# Swaps in an antibody Fv against a Clostridiaceae DUF2922 protein

The starting design was an antibody Fv modelled against a DUF2922 domain-containing protein from Clostridiaceae.

Target sequence: MNQRLELNFVKTDGAGARISLPNPDTSLEAEAVQNAMEAMIATDVFAPGGVALAAAQSARIVTTEITELDFEV

Starting design: VH: QVQLVQSGAEVKKPGSSVKVSCKVSGGSSISYLINWVRQAPGQGLEWMGRIIHYRGITNYAQKFQGRVTITADESTSTAYMELSSLRSEDTAVYYCARPIFSSGSDIWGQGTMVTVSS VL: DIQMTQSPSSLSASVGDRVTITCQASQDIDGWLNWYQHKPGKAPNLLISDADTLATGVPSRFSGSGSGTHFTFTISSLQPEDIATYYCQHGVSPSGTTFGQGTKLEIK

Computed backbone of the complex, before any changes:
């Protein structure tokens, strides 16, 4: 399985921002992720598209599963 | 168990103002974002604005720009929405809402009925 | 401004039916799409966030899919308690957020 952690933020202009991290620790609890996102906001160094982060909106672990079909070519 | 408790119903005259409160109670993990949404009788849901209280950032729907003011008081865990220059079309149920990060959901206040009549 | 157009505006279905509601955005919204259920006398209830993520405690018969400008909400087997108006919502932009006009779902 291929997994990523999607962090969803609202920026200071009201637009959304997604930050994806590969290979997340699947034992992460929601509170720990929220605390990390709040720390990212507080450091004020993340500015996707030149606009600072303002609030954490949500986070999710996205799992991609690929099943190859067996065809003769 | 976070709850949003709104102030009670109000009857207002045209041209006056209303200020609806939204108190966050329970839990220490408070979202830094509060949305305000209304629904007039027979109408759909209409977003009015929001506040991100951590930095005091507000965003207002264009329709309400100049008439709506959204504020928050962190010491009382209460957000406020004030709508001025009331018209009969502002008769609606007003809701506050915030994300519940740990559940991937949100929570809404019980709604505040505001009636604007002569 | 981003406009959200739902289809259909109203729908009647029988218990056990598969129900599909669509939502079209006037521009690419990058999956920032929520689905709400709203019953009379109650606050709106978030069912799906980020186009396809089921909120905690929401029954698995509800699902969402889509990206870009076109999104689909599905109830796999309609239950009597699913009578409500359903709204899509674009959750983030500099101009704020926008709800679709709603889809009223009734049981035949």
């Amino acid at each position: 399985m291929n997994q990523r952690l999607e962090l969803n933020f609202v920026k200071t202009d009201g637009a959304g921002a997604r930050i994806s991290l590969p290979n997340p620790d699947t034992s992460l609890e929601a509170e720990a992720v929220q605390n990390a996102m709040e720390a990212m906001i507080a450091t004020d160094v993340f500015a996707p598209g030149g606009v600072a982060l303002a609030a954490a909106q949500s986070a999710r672990i996205v799992t991609t599963e690929i099943t190859e079909l067996d065809f003769e070519v | 168990q976070v709850q949003l408790v709104q102030s009670g119903a109000e009857v207002k005259k045209p041209g006056s103002s209303v200020k609806v409160s939204c108190k966050v109670s329970g839990g220490s993990s408070i979202s830094y974002l509060i949305n305000w949404v209304r629904q007039a009788p027979g109408q759909g849901l209409e977003w009015m604005g929001r506040i991100i209280h951590y930095r005091g950032i507000t965003n207002y729907a264009q329709k309400f720009q100049g008439r709506v003011t959204i504020t928050a008081d962190e010491s009382t865990s209460t957000a406020y929405m004030e709508l001025s220059s009331l018209r009969s079309e502002d008769t609606a149920v007003y809701y506050c809402a915030r994300p519940i990060f740990s559940s991937g959901s949100d929570i809404w206040g019980q709604g505040t009925m505001v009636t604007v009549s002569s | 401004d981003i406009q959200m157009t739902q289809s259909p505006s109203s729908l009647s279905a029988s218990v056990g039916d598969r129900v599909t509601i669509t939502c079209q955005a006037s521009q690419d919204i990058d999956g920032w799409l929520n689905w709400y259920q709203h019953k009379p006398g109650k606050a709106p209830n978030l069912l799906i966030s980020d186009a396809d993520t089921l909120a905690t405690g929401v029954p698995s018969r509800f699902s969402g899919s889509g990206s870009g400008t076109h999104f689909t909400f599905t109830i796999s087997s309609l239950q009597p308690e699913d009578i409500a108006t359903y709204y899509c919502q674009h959750g983030v932009s500099p101009s704020g957020t926008t709800f679709g006009q709603g889809t009223k779902l009734e049981i035949k």

All structures here were predictions, and the binding outcomes were computed from them rather than measured. Numbering is sequential along each chain; binder residues are marked VH or VL, and unmarked residues are the target's.

VL lay along the target's strands, with VL Trp32 against Asn8 and Gly16 to Arg18. VL Asp30 and VL Asp50 formed salt bridges with Arg18, and VL Asp52 with Arg60. VH Phe101 sat between a helix and a strand, while CDR-H2 reached Thr12, Ile41 and Asp44. Each candidate was built on the reference, the best design up to that point, and compared with it.

## VH Y32L and VL S93L

Consider VH Y32L with VL S93L, which greatly worsened predicted binding. VH Tyr32 had made no stable contact, and VL Ser93 had hydrogen-bonded to Gly14, backbone to backbone. Leucine can make that bond too, so the old contacts did not explain why the candidate could not be placed reliably.

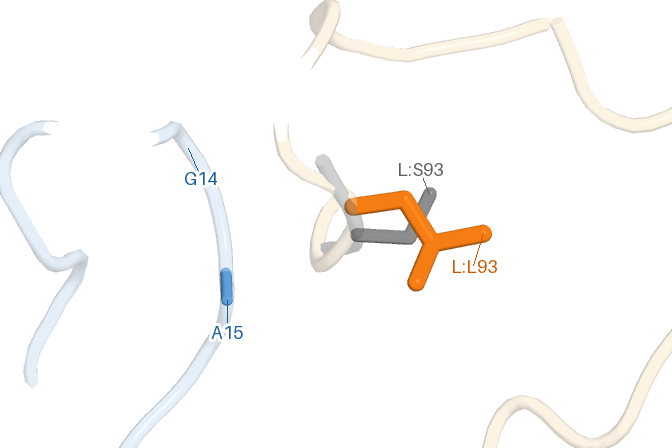
VL S93L beside Gly14 and Ala15, with the old side chain gray, the new one orange and target residues blue. Throughout, dashed lines are the polar contacts of just the one model drawn; a bond that most other predictions lack is treated as absent in the text.

## VH R50K, VH I52L, VL D30L and VL D50E

With these four swaps, the binder was predicted to grip the target far worse, and no dependable complex emerged. VH Arg50 had bonded to the Gly14 backbone, VH Ile52 had rested on Ala54 and Ala55, and both aspartates had paired with Arg18. Leucine cannot form a salt bridge and glutamate sets its charge farther out, so disturbed pairing may have contributed.

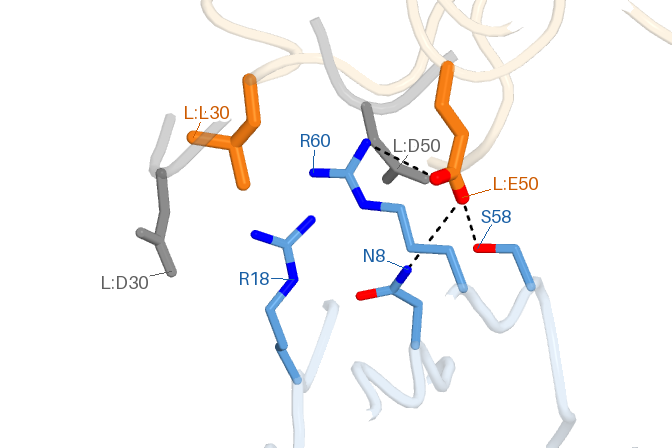
VL D50E and VL D30L with Asn8, Arg18, Ser58 and Arg60.

## VH L33E, VL D30N and VL G31D

Consider VH L33E, VL D30N and VL G31D. Relative to the reference, predicted affinity was lowered. The binding position became uncertain. VH Leu33 had grazed Val10 and Ala55, a nonpolar patch probably ill suited to glutamate. The VL swaps moved a negative charge from Arg18's salt-bridge partner to a position that had only brushed it.

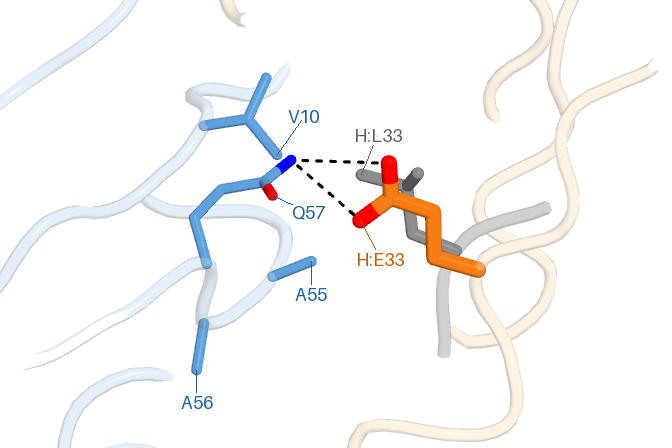
VH L33E with Val10, Ala55, Ala56 and Gln57.

## VH F101N, VL D30E, VL V92Y and VL S93L

This variant's predicted binding fell far short of the reference, with no trustworthy placement. VH Phe101 had covered Val33, Gln34, Met37 and Gln57 to Ala59, more than asparagine could likely span. Larger side chains also replaced VL Val92 and VL Ser93 beside Gly16 and Gly14, and Arg18's acidic partner was lengthened. No single cause could be separated.

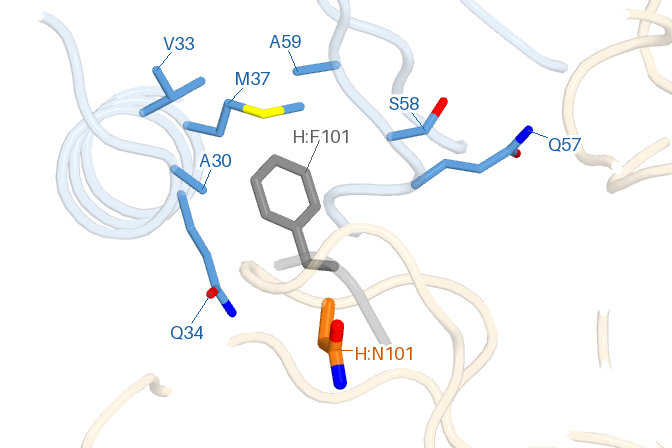
VH F101N among Val33, Gln34, Met37 and Gln57 to Ala59.

## VH Y54M and VH N59H

Under VH Y54M and VH N59H, predicted affinity went up, and this candidate became the reference. VH Asn59 had only skimmed Gly14, whereas histidine hydrogen-bonded to the Thr12 backbone and lay against Asp13. VH Met54 gave up the tyrosine's contact with Ile41 and found no lasting replacement. The histidine, which offers both a flat ring and hydrogen bonding, was the likelier contributor, though it was not tested alone.

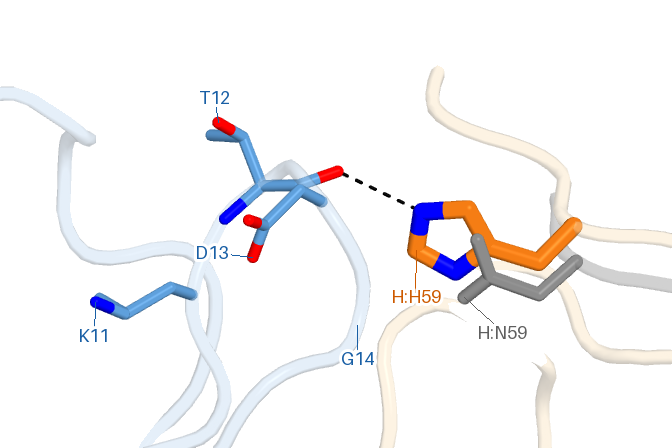
VH N59H beside Lys11, Thr12, Asp13 and Gly14.

## VH I30T, VH I52V, VL D50Y and VL P94A

Consider these four swaps, which worsened predicted binding. The smaller VH Thr30, VH Val52 and VL Ala94 loosened contact with Glu38, Ala55 and Ala15, respectively. VL Tyr50 lost the aspartate's hydrogen bond to Asn8, while VL Asp30 and VL Trp32 let go of Arg18. New VH bonds to the Gly14 backbone apparently did not compensate.

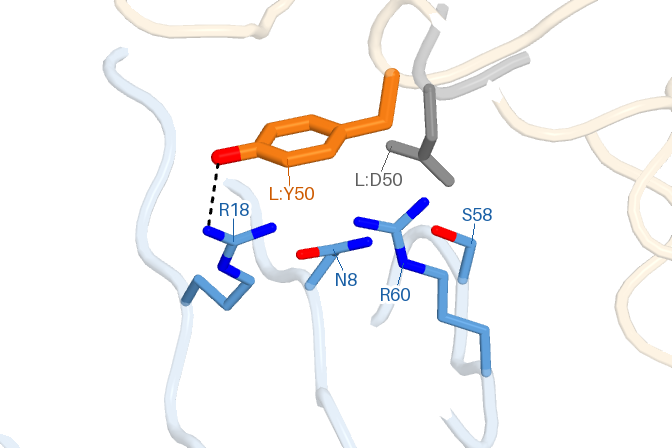
VL D50Y with Asn8, Arg18, Ser58 and Arg60.

## VL S93Y and VL P94T

With VL S93Y and VL P94T, the modelled grip was far worse, and the complex was too uncertain to read. The old residues had met Gly14 and Ala15. Adding a bulky ring while removing proline's backbone constraint may have reshaped this part of CDR-L3.

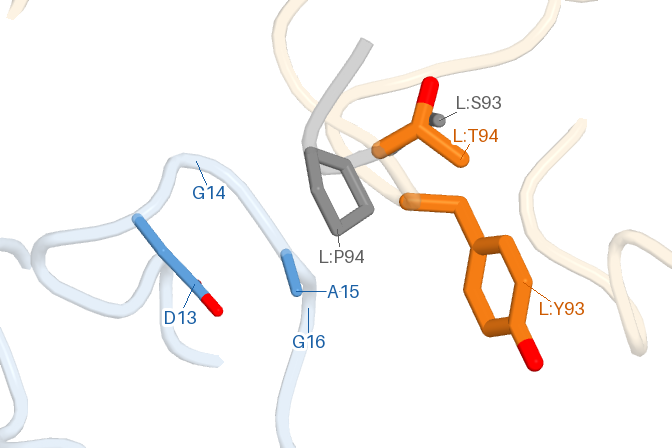
VL S93Y and VL P94T beside Asp13 to Gly16.

## VH I30Y, VH R55Y and VL S93Q

Consider VH I30Y, VH R55Y and VL S93Q. Predicted affinity was lower than the reference's. VH Tyr30 added helix contacts at Gln34 and Asn35. However, VH Tyr55 kept only the packing against Ala54, losing arginine's salt bridge to Asp44 and its bond to the Leu53 backbone. VL Gln93 also lost the Gly14 bond. These polar losses plausibly outweighed the gains.

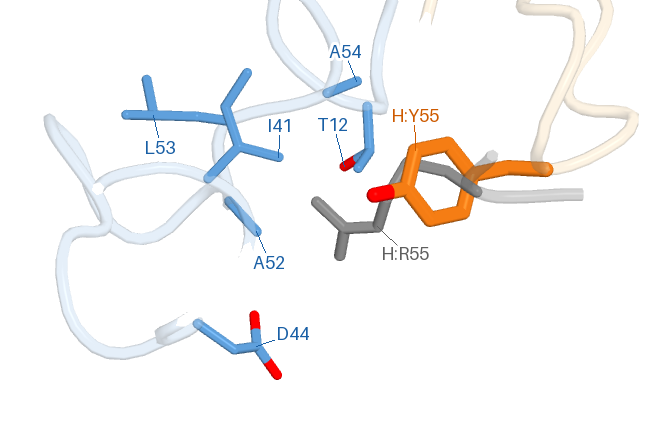
VH R55Y with Asp44, Leu53 and Ala54.

## VL G31I and VL D50M

This variant's computed binding greatly underperformed the reference, leaving no credible binding position. VL Asp50 had bonded to Asn8 and lain against Arg60, a polar setting for methionine. Isoleucine also added branched bulk where VL Gly31 had brushed Arg18. Either could have unsettled the fit.

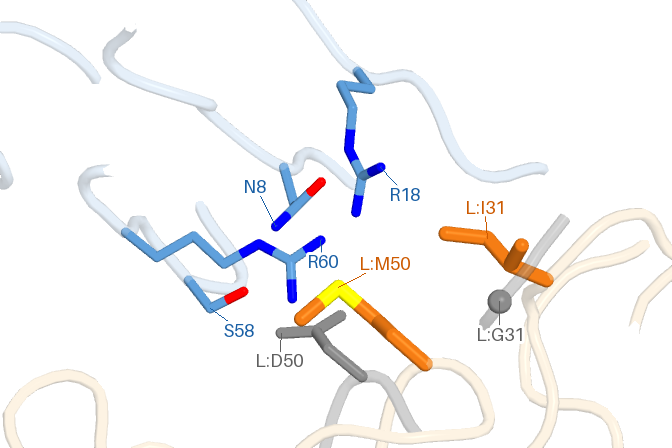
VL D50M and VL G31I with Asn8, Arg18, Ser58 and Arg60.

## VH L33F, VH F101R and VL D50S

Under these swaps, predicted affinity went down sharply, and the Fv could not be positioned with confidence. A larger ring replaced VH Leu33 against Val10 and Ala55, a positive charge entered the uncharged site by Met37, and a short serine replaced Asn8's partner. Crowding and an unpaired charge were both possible causes.

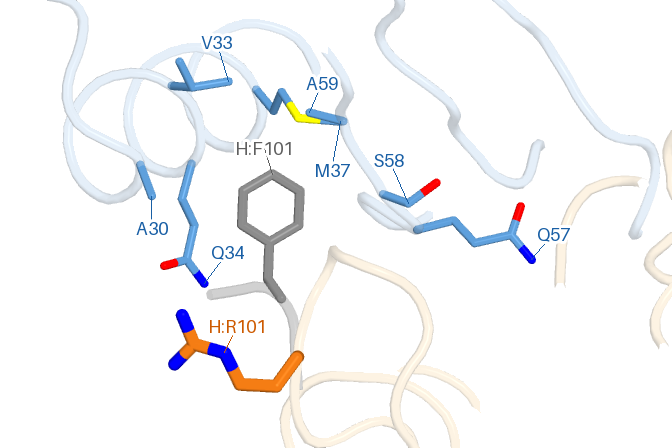
VH F101R among Gln34, Met37 and Gln57 to Ala59.

## VH F101Q and VL D52F

Consider VH F101Q with VL D52F, which left predicted binding about the same. VH Gln101 retained only a faint touch on Gln34, and VL Phe52 traded the Arg60 salt bridge for packing against that residue. VH Ser102 picked up Ala30. The new contacts may have offset the losses, but neither the original ring nor that salt bridge appeared essential. The swaps were not kept.

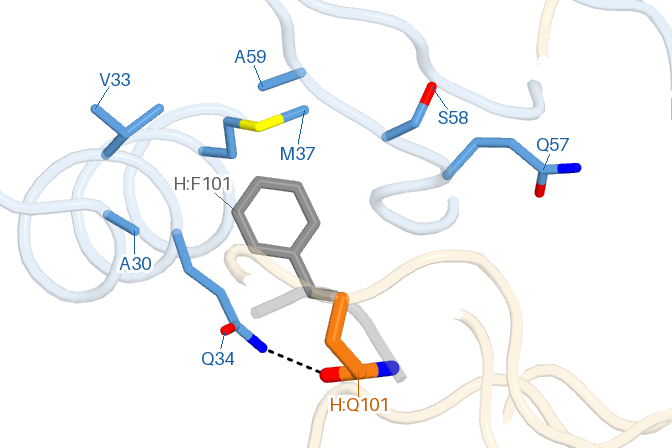
VH F101Q among Gln34, Met37 and Gln57 to Ala59.

## VH S29A, VH P99A and VL V92F

With these three swaps, the binder was expected to grip far worse. VH position 29 stayed clear of the target, and VH Ala99 lost proline's light touch on Gln57. VL Phe92 reached Val10, Ala15 and Gln57 but forfeited valine's backbone bond to Gly16. VH Leu33 also left Val10, and VL Asp30 lost its backbone bond to Arg18, suggesting that the ring displaced established contacts.

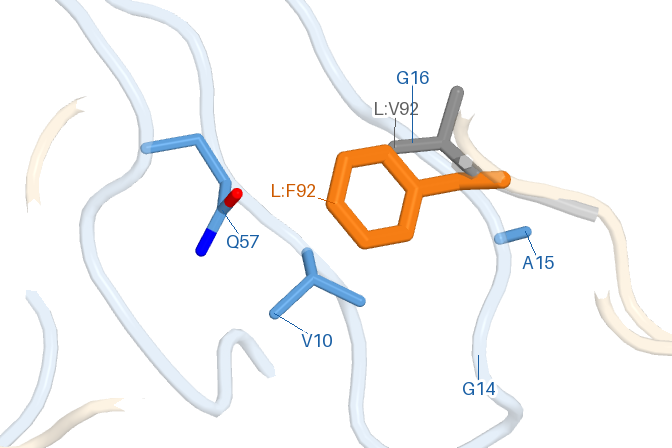
VL V92F with Val10, Ala15, Gly16 and Gln57.

## VH S28N, VL G31L, VL D50N and VL V92T

Consider these four swaps together. Against the reference, modelled affinity was lowered. VH Asn28 stayed off the target, VL Leu31 still only grazed Arg18, and VL Thr92 retained a bond to the Gly16 backbone. VL Asn50, similar to aspartate in shape but neutral, lost the Asn8 bond and Arg60 packing. That loss, with VL Asp30's lapsed backbone bond to Arg18, offered the likeliest explanation.

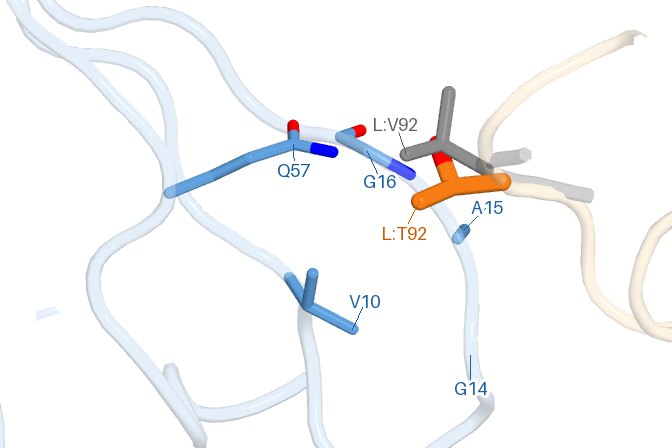
VL V92T with Val10, Ala15, Gly16 and Gln57.

## VH S31A, VH F101G and VL P94F

This variant's predicted binding trailed the reference by a wide margin, and no reliable arrangement was found. VH Ser31 had hardly met Glu38. Glycine removed the whole side chain between helix and strand, while phenylalanine added bulk where VL Pro94 had rested on Ala15. Both swaps could also have altered their loops' shapes.

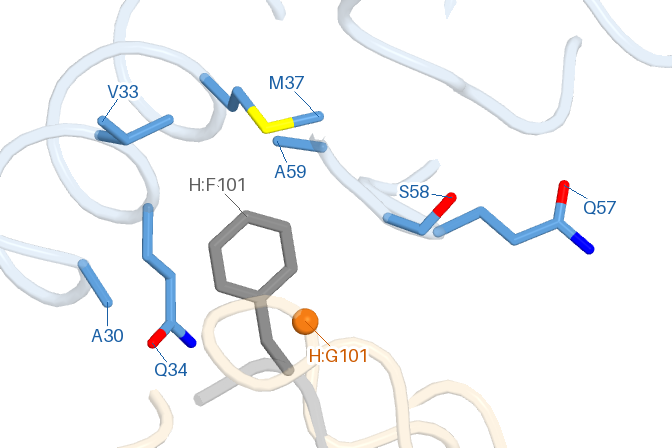
VH F101G among Gln34, Met37 and Gln57 to Ala59.

## VH F101I, VL G91L and VL V92G

Under these swaps, predicted affinity went up, giving a new reference. VH Ile101 kept Gln34, Gln57 and Ser58 and added Ala56, while releasing Met37 and Ala59. VL Leu91 packed against Gln57, where glycine had only grazed Gly14, and VH Pro99 closed on Gln57 too. VL Gly92 preserved the backbone bond to Gly16, although VL Ser93 lost its bond to Gly14. Shifting bulk from VL position 92 to 91 may have improved the fit around Gln57.

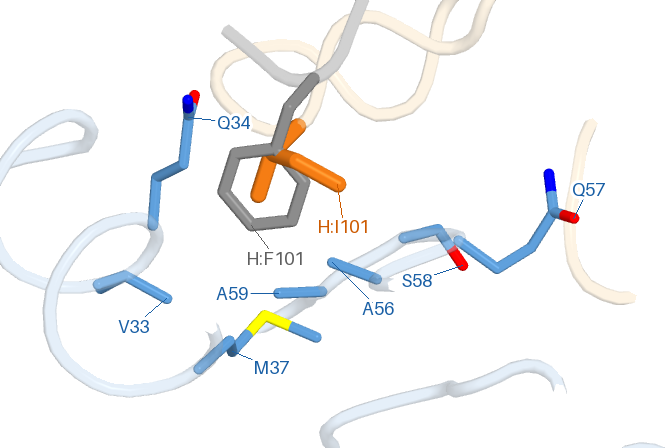
VH F101I with Gln34, Met37 and Ala56 to Ala59.

## VH G104N, VL D52T, VL P94K and VL T97I

Consider these four swaps, which improved predicted binding and were kept. VL Lys94 held proline's contact with Ala15 and added Asp13, where its charge may have helped, although no salt bridge was seen. VL Thr52 replaced the Arg60 salt bridge with a hydrogen bond. VH Asn104 came lightly against Ala59 and Arg60, which glycine had not, and VL position 97 stayed off the target. No swap could be credited alone.

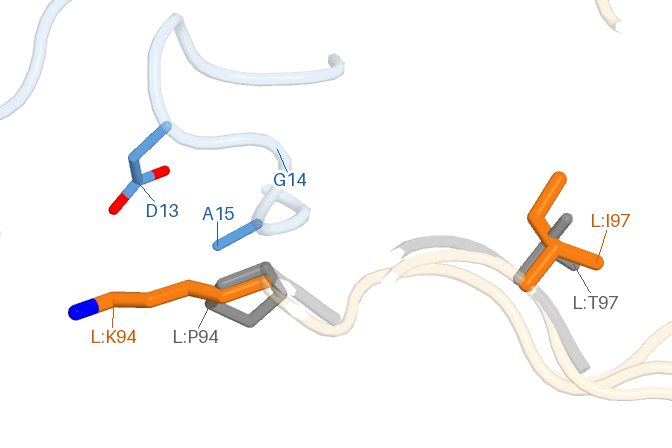
VL P94K and VL T97I, shown with Asp13, Gly14 and Ala15.

## The resulting design

The best design carried VH Y54M, N59H, F101I and G104N with VL D52T, G91L, V92G, P94K and T97I. Its predicted binding was far better than the starting design's, and its interface was modelled confidently.

Final design: VH: QVQLVQSGAEVKKPGSSVKVSCKVSGGSSISYLINWVRQAPGQGLEWMGRIIHMRGITHYAQKFQGRVTITADESTSTAYMELSSLRSEDTAVYYCARPIISSNSDIWGQGTMVTVSS VL: DIQMTQSPSSLSASVGDRVTITCQASQDIDGWLNWYQHKPGKAPNLLISDATTLATGVPSRFSGSGSGTHFTFTISSLQPEDIATYYCQHLGSKSGITFGQGTKLEIK

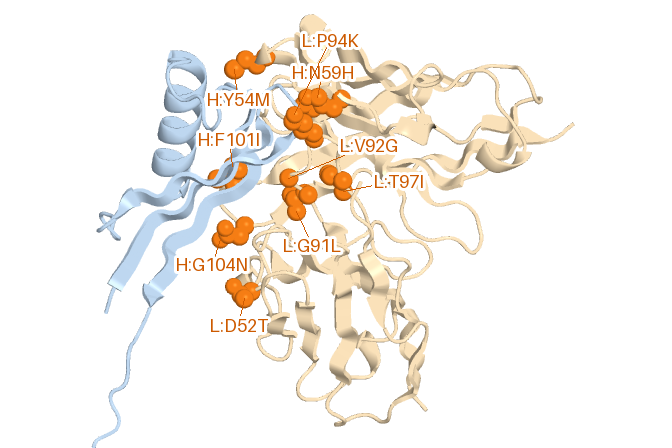
The whole final complex, with the target pale blue, the binder pale orange and side chains that differ from the start as orange spheres.

## What the target wants

The predictions favored polar partners for the target's charged residues: VL Asp30 at Arg18, VH Arg55 at Asp44, and VL Asp50 at Asn8, Ser58 and Arg60. Every candidate that replaced one of these fared worse, though always alongside other swaps. VL position 52 was more tolerant, with threonine joining VL Thr53 in hydrogen bonding to Arg60.

They also favored aliphatic packing, from VH Leu33 and VH Ile52 on Val10 and Ala55, and from VH Ile101 and VL Leu91 around Gln57. Aromatic residues served at VL Trp32, over Gly16 to Arg18, and at VH Tyr32, which ended up bonded to Gln34 and Glu38.

Along Thr12 to Gly16, the models favored backbone hydrogen bonds from VH His59 and VL Gly92, with VL Lys94 lying against Asp13 and Ala15. On this evidence, the swaps to avoid were aromatic rings at VL position 92, larger residues at VL positions 31 and 93, charges at VH positions 33 and 101, and any that loosened the hold on Arg18 or Asn8.